# Designing a minibinder for 2-aminomuconate deaminase

An arginine projects from a helix of 2-aminomuconate deaminase from Burkholderiaceae, with a lysine one turn along and hydrophobic side chains and glutamates nearby. This surface is the target site for a 63-residue minibinder. Every structure and outcome here is computed, and none comes from a binding measurement.

Target sequence: MDTSDALPAGGHYNKWRVVGDLMFFAGQVPRDDDRKILGETLEEQTVATIRNVQKVLQSAGCDLKDLVQIRAYLADPSDFSRFNSVYAEVMGEIRPPRTMISCQLNGVLVEIDGVAAKPSV

Starting binder: SIEELADKLAELVEAGKLSIAQAYFALMIIREEFGKKDPDALEKFAELNEDFARKIAERKENQ

Co-folded model of the target and the binder:
């Protein structure tokens, strides 16, 4: 049995790691725990991805308001305007510095990774 | 109940206090929390979830 088949896309990496006060999280995609794609449109997948970002942040005691940087990866560069619109609706006043590129993704339209600052007392 | 939460979200969207995308985001949270505890709630939830998802996909109304 090929070990690569036994460790699919969730292979050898941590979902997040803390260094000092900074929390770094691995790329989040619009999939559920069974790796089923959440949503058909770019807009639906963006909302689902932001929700998955929130979940990984919350697992480390952070939330969306604690983001200090994100990177967004789009499968189709023509989706930039649509992504930006729905992203702004969900994020509201939360405006972390953001880099966005287009690149080939594994069956999804959007992926987001980033860094958060752990909240202080 | 989940129906009451979903009705409240729809009410907030209609009043302009939430965007459709924010409501869909909130529904994903509700589905995760109530689906674990009450599998029958998922079926009642699905209709409203699909309605908000459809409205998000139809983003032409604001431009």
């Amino acid at each position: 049995m090929d070990t690569s088949d036994a460790l699919p896309a969730g292979g050898h990496y941590n979902k997040w790691r803390v260094v000092g006060d900074l929390m770094f999280f691995a790329g989040q995609v619009p999939r559920d725990d069974d790796r089923k794609i959440l949503g058909e449109t770019l807009e639906e997948q963006t909302v689902a991805t932001i929700r998955n970002v929130q979940k990984v942040l919350q697992s480390a005691g952070c939330d969306l308001k604690d983001l200090v940087q994100i990177r967004a990866y789009l499968a189709d560069p023509s989706d930039f305007s649509r992504f930006n619109s729905v992203y702004a609706e969900v994020m509201g006043e939360i405006r972390p510095p953001r880099t966005m590129i287009s690149c080939q993704l594994n069956g999804v339209l959007v992926e987001i990774d980033g860094v958060a600052a752990k909240p202080s007392v | 109940s989940i129906e009451e939460l979903a009705d409240k979200l729809a009410e907030l969207v209609e009043a302009g206090k939430l965007s459709i995308a924010q409501a869909y985001f909130a529904l994903m949270i509700i589905r995760e929390e109530f689906g674990k505890k009450d599998p029958d709630a998922l079926e009642k939830f699905a209709e409203l979830n699909e309605d908000f998802a459809r409205k998000i996909a139809e983003r032409k109304e604001n431009q």

Each candidate makes one edit to the binder and is compared with the baseline, the best design so far. The first baseline is the starting binder, which has no reliably predicted position on the target.

## The binder's second helix and the loop before it

Problem: S19T adds a methyl group to a loop serine whose contacts are unknown. What does the extra bulk do?

Solution: Predicted binding is essentially unchanged, and the baseline stays. The binder's placement remains uncertain with either of these small hydroxyl side chains.

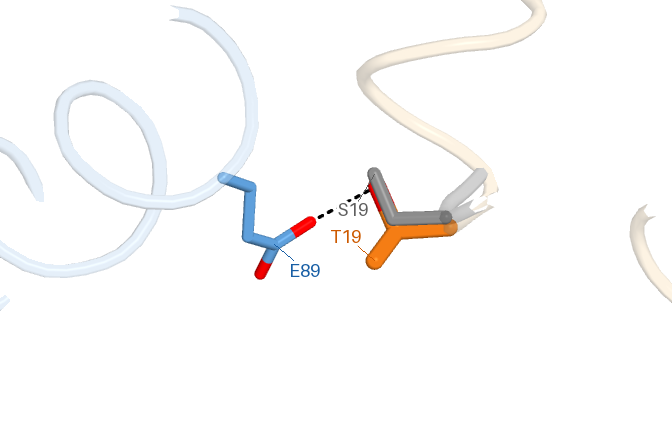
S19T near target E89, with the old side chain in gray, the new one in orange and target residues in blue. Each close-up shows one of several predicted models, with close polar atoms joined by dashes; the text counts only contacts that most of the models share.

Problem: F25H changes a phenylalanine in the second helix, also without known partners. How does a smaller, more polar ring fare?

Solution: The candidate ranks lower and is dropped. The lost hydrophobic surface may matter, but no dependable pose exists to confirm this.

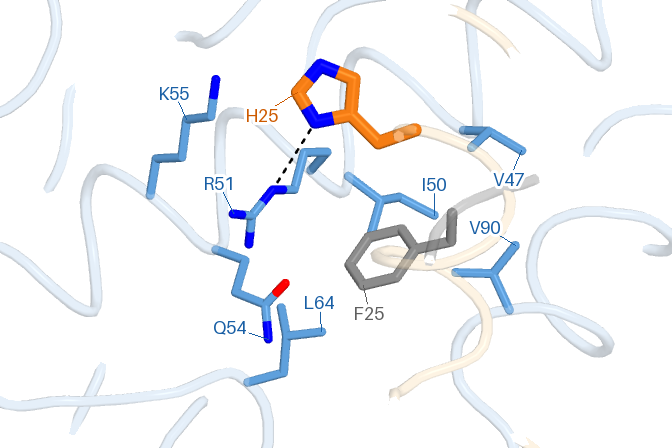
F25H with target V47, I50, R51, Q54 and V90.

Problem: Q22K puts a positive charge in place of a neutral amide with no assigned contacts. Does the charge register?

Solution: The predicted effect is negligible. The binder still finds no definite position, and Q22 stays.

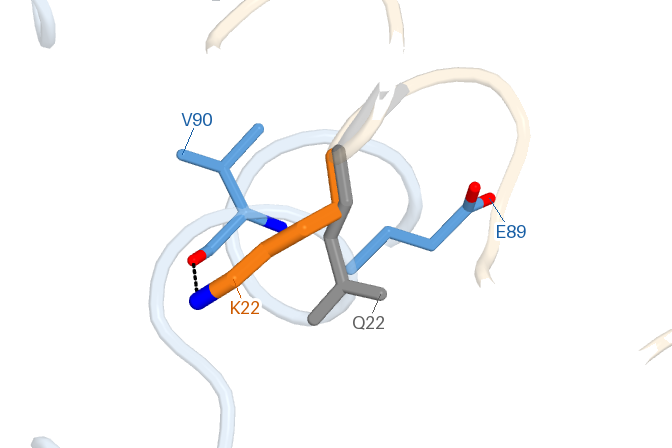
Q22K near target E89 and V90.

Problem: E32D shortens an acidic side chain, whose partners are likewise unknown, by one methylene group. What follows?

Solution: The edit is predicted to boost binding and becomes the baseline. A credible pose emerges, with binder D32 forming salt bridges to target R51 and K55 and resting against K55. The shorter, less flexible aspartate probably holds its charge where both basic groups can reach it.

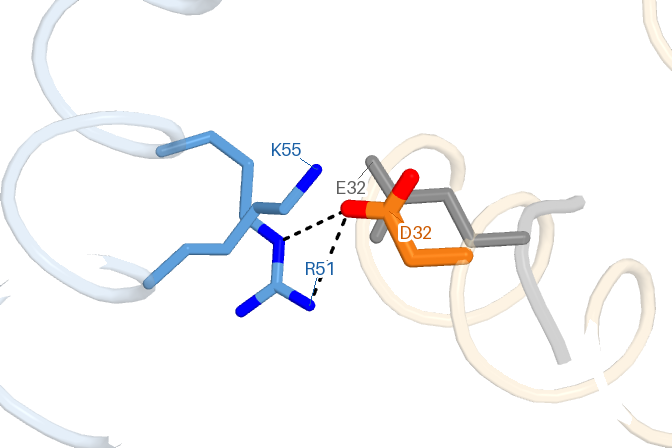
E32D with target R51 and K55.

## Around target R51 and V47

Problem: D32R reverses the charge of the binder residue paired with target R51 and K55. How does the complex respond?

Solution: This candidate is predicted to bind far more weakly, and its placement becomes uncertain. Arginine cannot replace the salt bridges and probably repels both basic neighbors, so D32 stays.

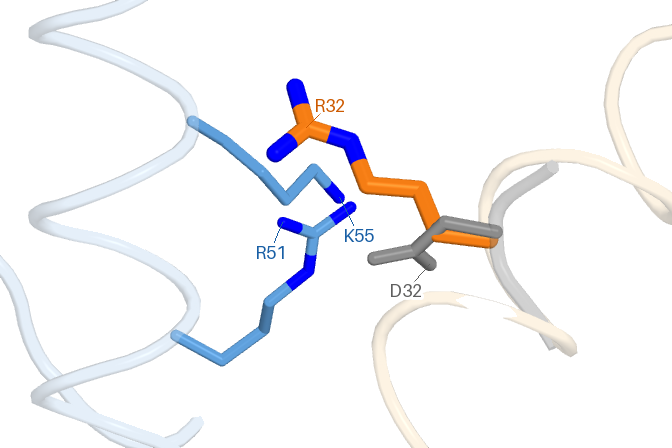
D32R overlaid on the baseline pose, with target R51 and K55.

Problem: Binder M28 lies against target L38, V47, A48 and R51. What happens with M28V, a shorter hydrophobic side chain?

Solution: The predicted effect is negative, with no trustworthy pose, and M28 is retained. Valine probably lacks the reach to cover this patch, and its branching near the backbone is less favorable in a helix.

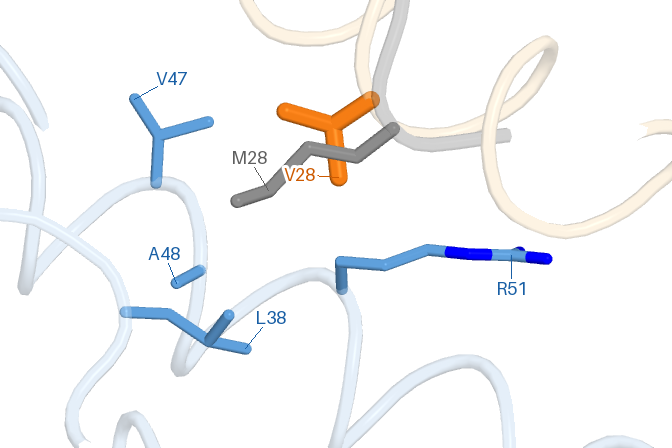
M28V with target L38, V47, A48 and R51.

Problem: Binder Y24 leans on target E44 and V47. How does Y24K, a cation beside that glutamate, compare?

Solution: It ranks lower and is discarded, and the pose is no longer clear. Any attraction to E44 apparently fails to make up for losing the ring's packing against V47.

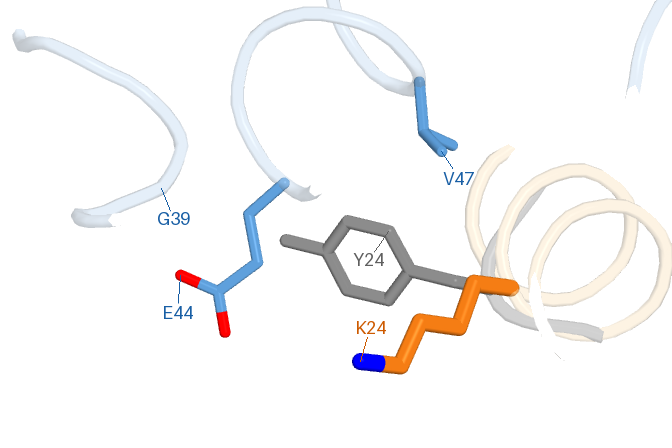
Y24K with target G39, E44 and V47.

Problem: D32Q offers target R51 and K55 an amide instead of the binder's carboxylate. Can hydrogen bonding stand in for salt bridges?

Solution: The edit is predicted to impair binding and is not kept. The binder loses its defined position, plausibly because glutamine is both uncharged and longer than aspartate.

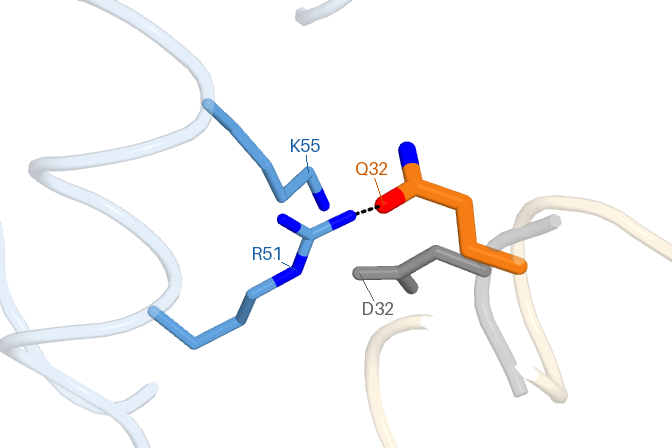
D32Q with target R51 and K55.

Problem: D32T puts a short, neutral side chain in place of the aspartate bridging target R51 and K55. Is compactness sufficient?

Solution: The predicted effect is strongly negative, and no reliable pose remains. Threonine lacks the charge and is a poor helix former. With the glutamate, glutamine and arginine results, this suggests that both charge and length matter, and D32 stays.

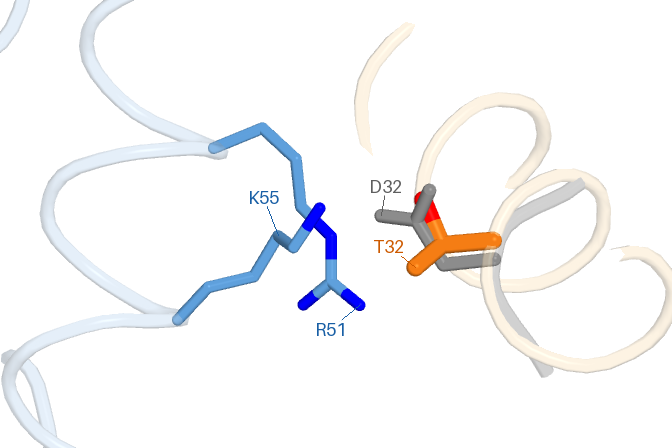
D32T overlaid on the baseline pose, with target R51 and K55.

Problem: In the baseline, binder F25 nestles among target V47, I50, R51, Q54 and V90. What does F25L, hydrophobic but ringless, do here?

Solution: It is predicted to diminish binding and leaves the placement unresolved, so F25 stays. Leucine probably fills less of the space that the flat ring occupies.

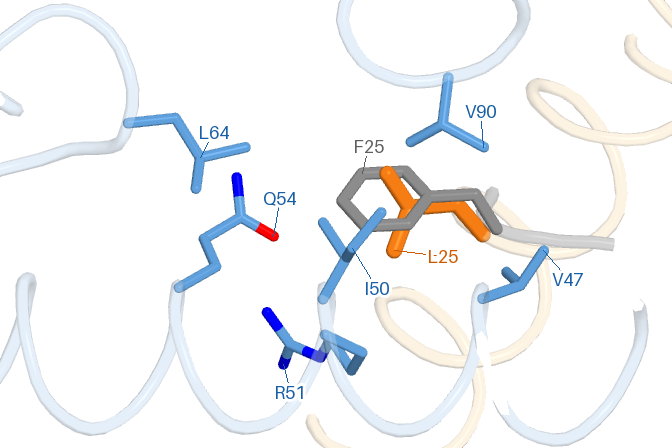
F25L with target V47, I50, R51, Q54, L64 and V90.

Problem: F25V sets a small, branched side chain where the ring meets those same target residues. How does it rank?

Solution: It ranks far lower, has no dependable pose and is set aside. Valine is smaller than leucine and fares worse, while the more polar histidine also loses ground in the starting binder. The position appears to need both bulk and hydrophobicity.

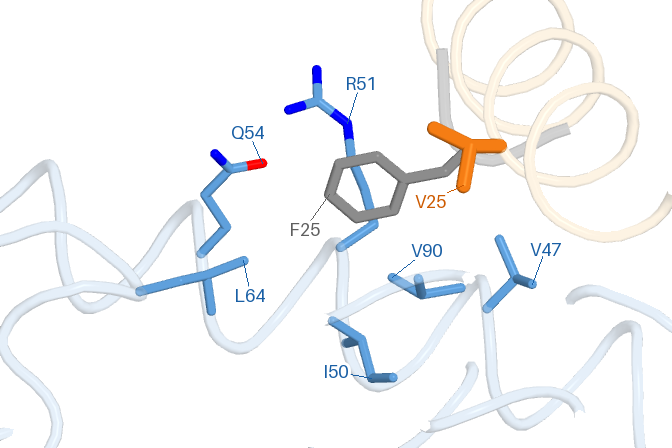
F25V with target V47, I50, R51, Q54, L64 and V90.

## Around target E44

Problem: Y24M exchanges the binder ring lying on target E44 and V47 for a flexible, nonpolar chain. What is the effect?

Solution: The candidate is predicted to bind more tightly and becomes the baseline. M24 touches the same target residues, and binder N49 gains a hydrogen bond to E44. Methionine, uncharged unlike lysine, may preserve the packing while letting the third helix settle closer.

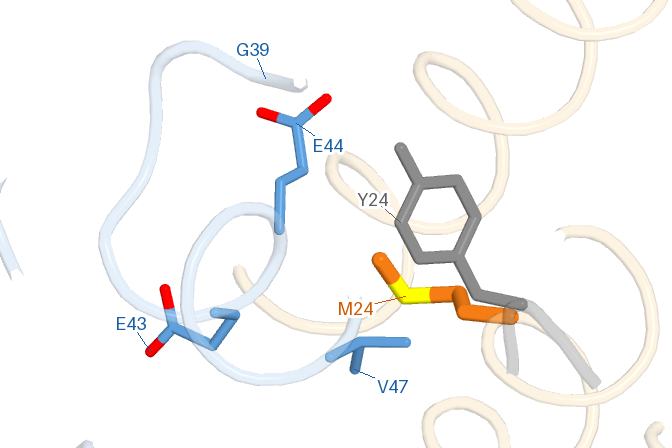
Y24M with target G39, E43, E44 and V47.

Problem: M24D replaces the methionine covering target E44 and V47 with a short acid. Does aspartate suit this position?

Solution: Predicted binding falls sharply and the pose becomes uncertain, so M24 remains. Aspartate offers V47 little nonpolar surface and probably repels E44. Both charged residues tried here fare worse than the uncharged ones.

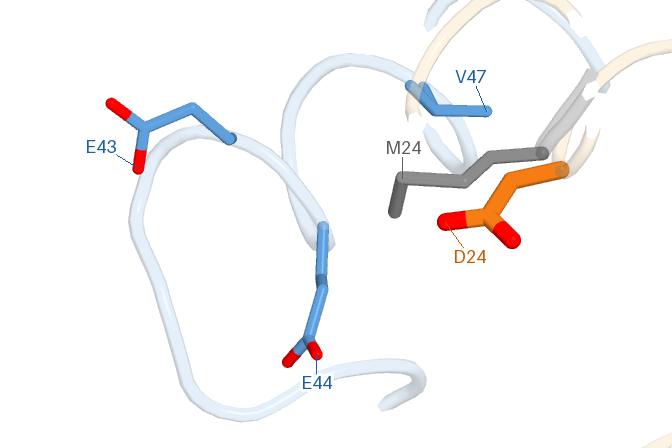
M24D with target E43, E44 and V47.

Problem: Binder E50, in the third helix, makes no lasting contact with the target. What comes of removing its charge with E50T?

Solution: The candidate ranks about level, leaving the baseline in place. T50 only grazes target E44, and binder Q22 loses its hydrogen bond to the backbone of target E89. Position 50 seems peripheral.

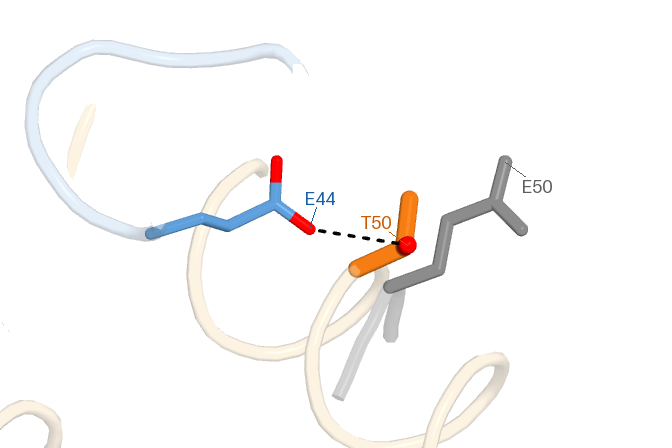
E50T near target E44.

Problem: E50K reverses the charge of that same unengaged glutamate. Does a lysine near the target's acids make a difference?

Solution: Predicted binding hardly moves, and E50 stays. K50 just brushes target E40 and E44, while binder S19 stops packing against target E89. Acidic, neutral and basic residues all rank alike here, probably because none engages the target firmly.

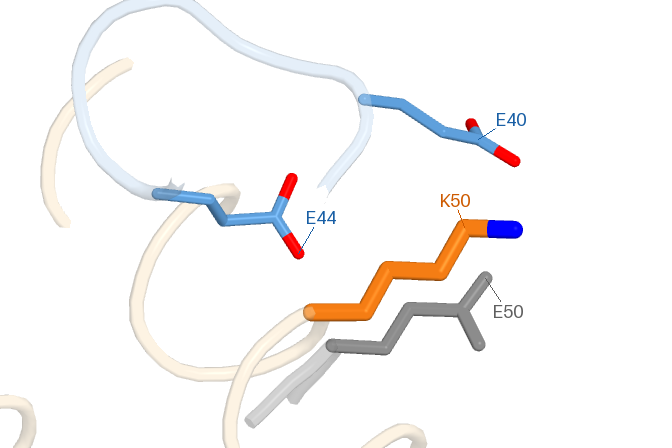
E50K near target E40 and E44.

## Around target E89

Problem: Binder A21 sits against target E89. How does the interface take A21F, which replaces a methyl group with a large aromatic side chain?

Solution: The edit is predicted to impair binding severely and is dropped. F21 reaches target E43, V47, V86 and E89, binder Q22 now packs against E89, and binder K36 gains a salt bridge to target D5. However, binder M24 loses target V47, and binder N49 and A53 both lose target E44. The ring probably acts as a wedge, shifting the binder and disrupting its existing fit.

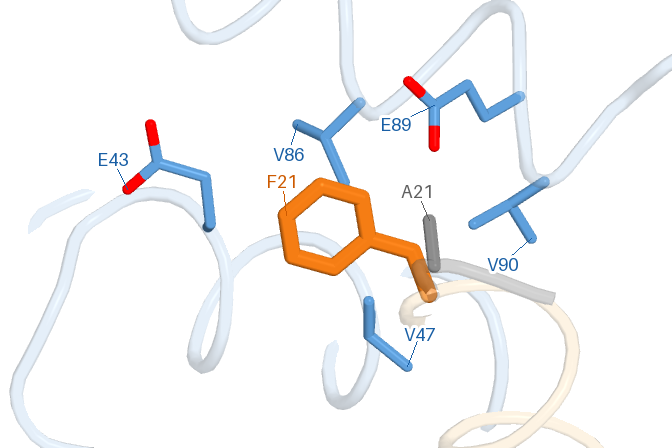
A21F with target E43, V47, V86, E89 and V90.

Problem: Binder I56, in the third helix, rests on target E43. What results from I56R, which brings a long, positively charged side chain?

Solution: The edit is predicted to improve binding greatly and becomes the baseline. R56 forms a hydrogen bond with target S85, lies along V86 and makes a salt bridge with E89. Binder K60 also gains a salt bridge to E89, while binder R59 loses its own and binder S19 loses its hydrogen bond to that glutamate. Arginine likely fits because its hydrocarbon stem can cover the valine while its charged tip reaches the polar groups.

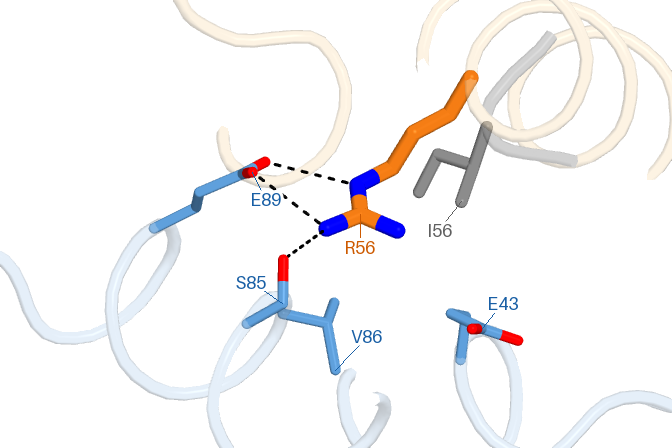
I56R with target E43, S85, V86 and E89.

## The assembled interface

The best design overall carries E32D, Y24M and I56R. It ranks far higher than the starting binder, and its interface is predicted with confidence.

Final binder: SIEELADKLAELVEAGKLSIAQAMFALMIIRDEFGKKDPDALEKFAELNEDFARKRAERKENQ

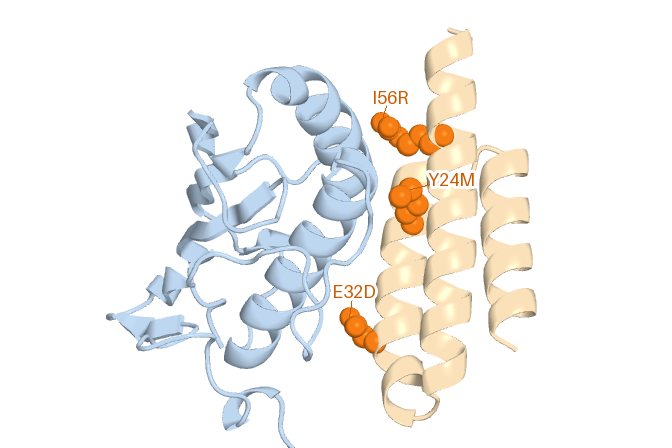
The whole final complex, with the target in pale blue, the binder in pale orange and side chains that differ from the start as orange spheres.

## What this target wants from a binder

The predictions favor a hydrophobic center flanked by complementary charges. At the center, binder position 25 calls for a large nonpolar ring against target V47, I50, R51, Q54 and V90. Methionine suits position 24, over target E44 and V47, and position 28, over target A48 and R51.

On one flank, target R51 and K55 favor a short acid, aspartate, at binder position 32. On the other, target S85, V86 and E89 favor arginine at binder position 56, supported by K60. Further modelled contacts, not tested by edits at those positions, join binder R31 to target D32, binder I29 to target R51, and binder N49 and A53 to target E44.

The predictions argue against a neutral or positive residue at binder position 32, a charge at 24, smaller side chains at 25 or 28, and a bulky ring at 21, where alanine fits. Position 50 tolerates either charge or none, with no predicted benefit from changing it.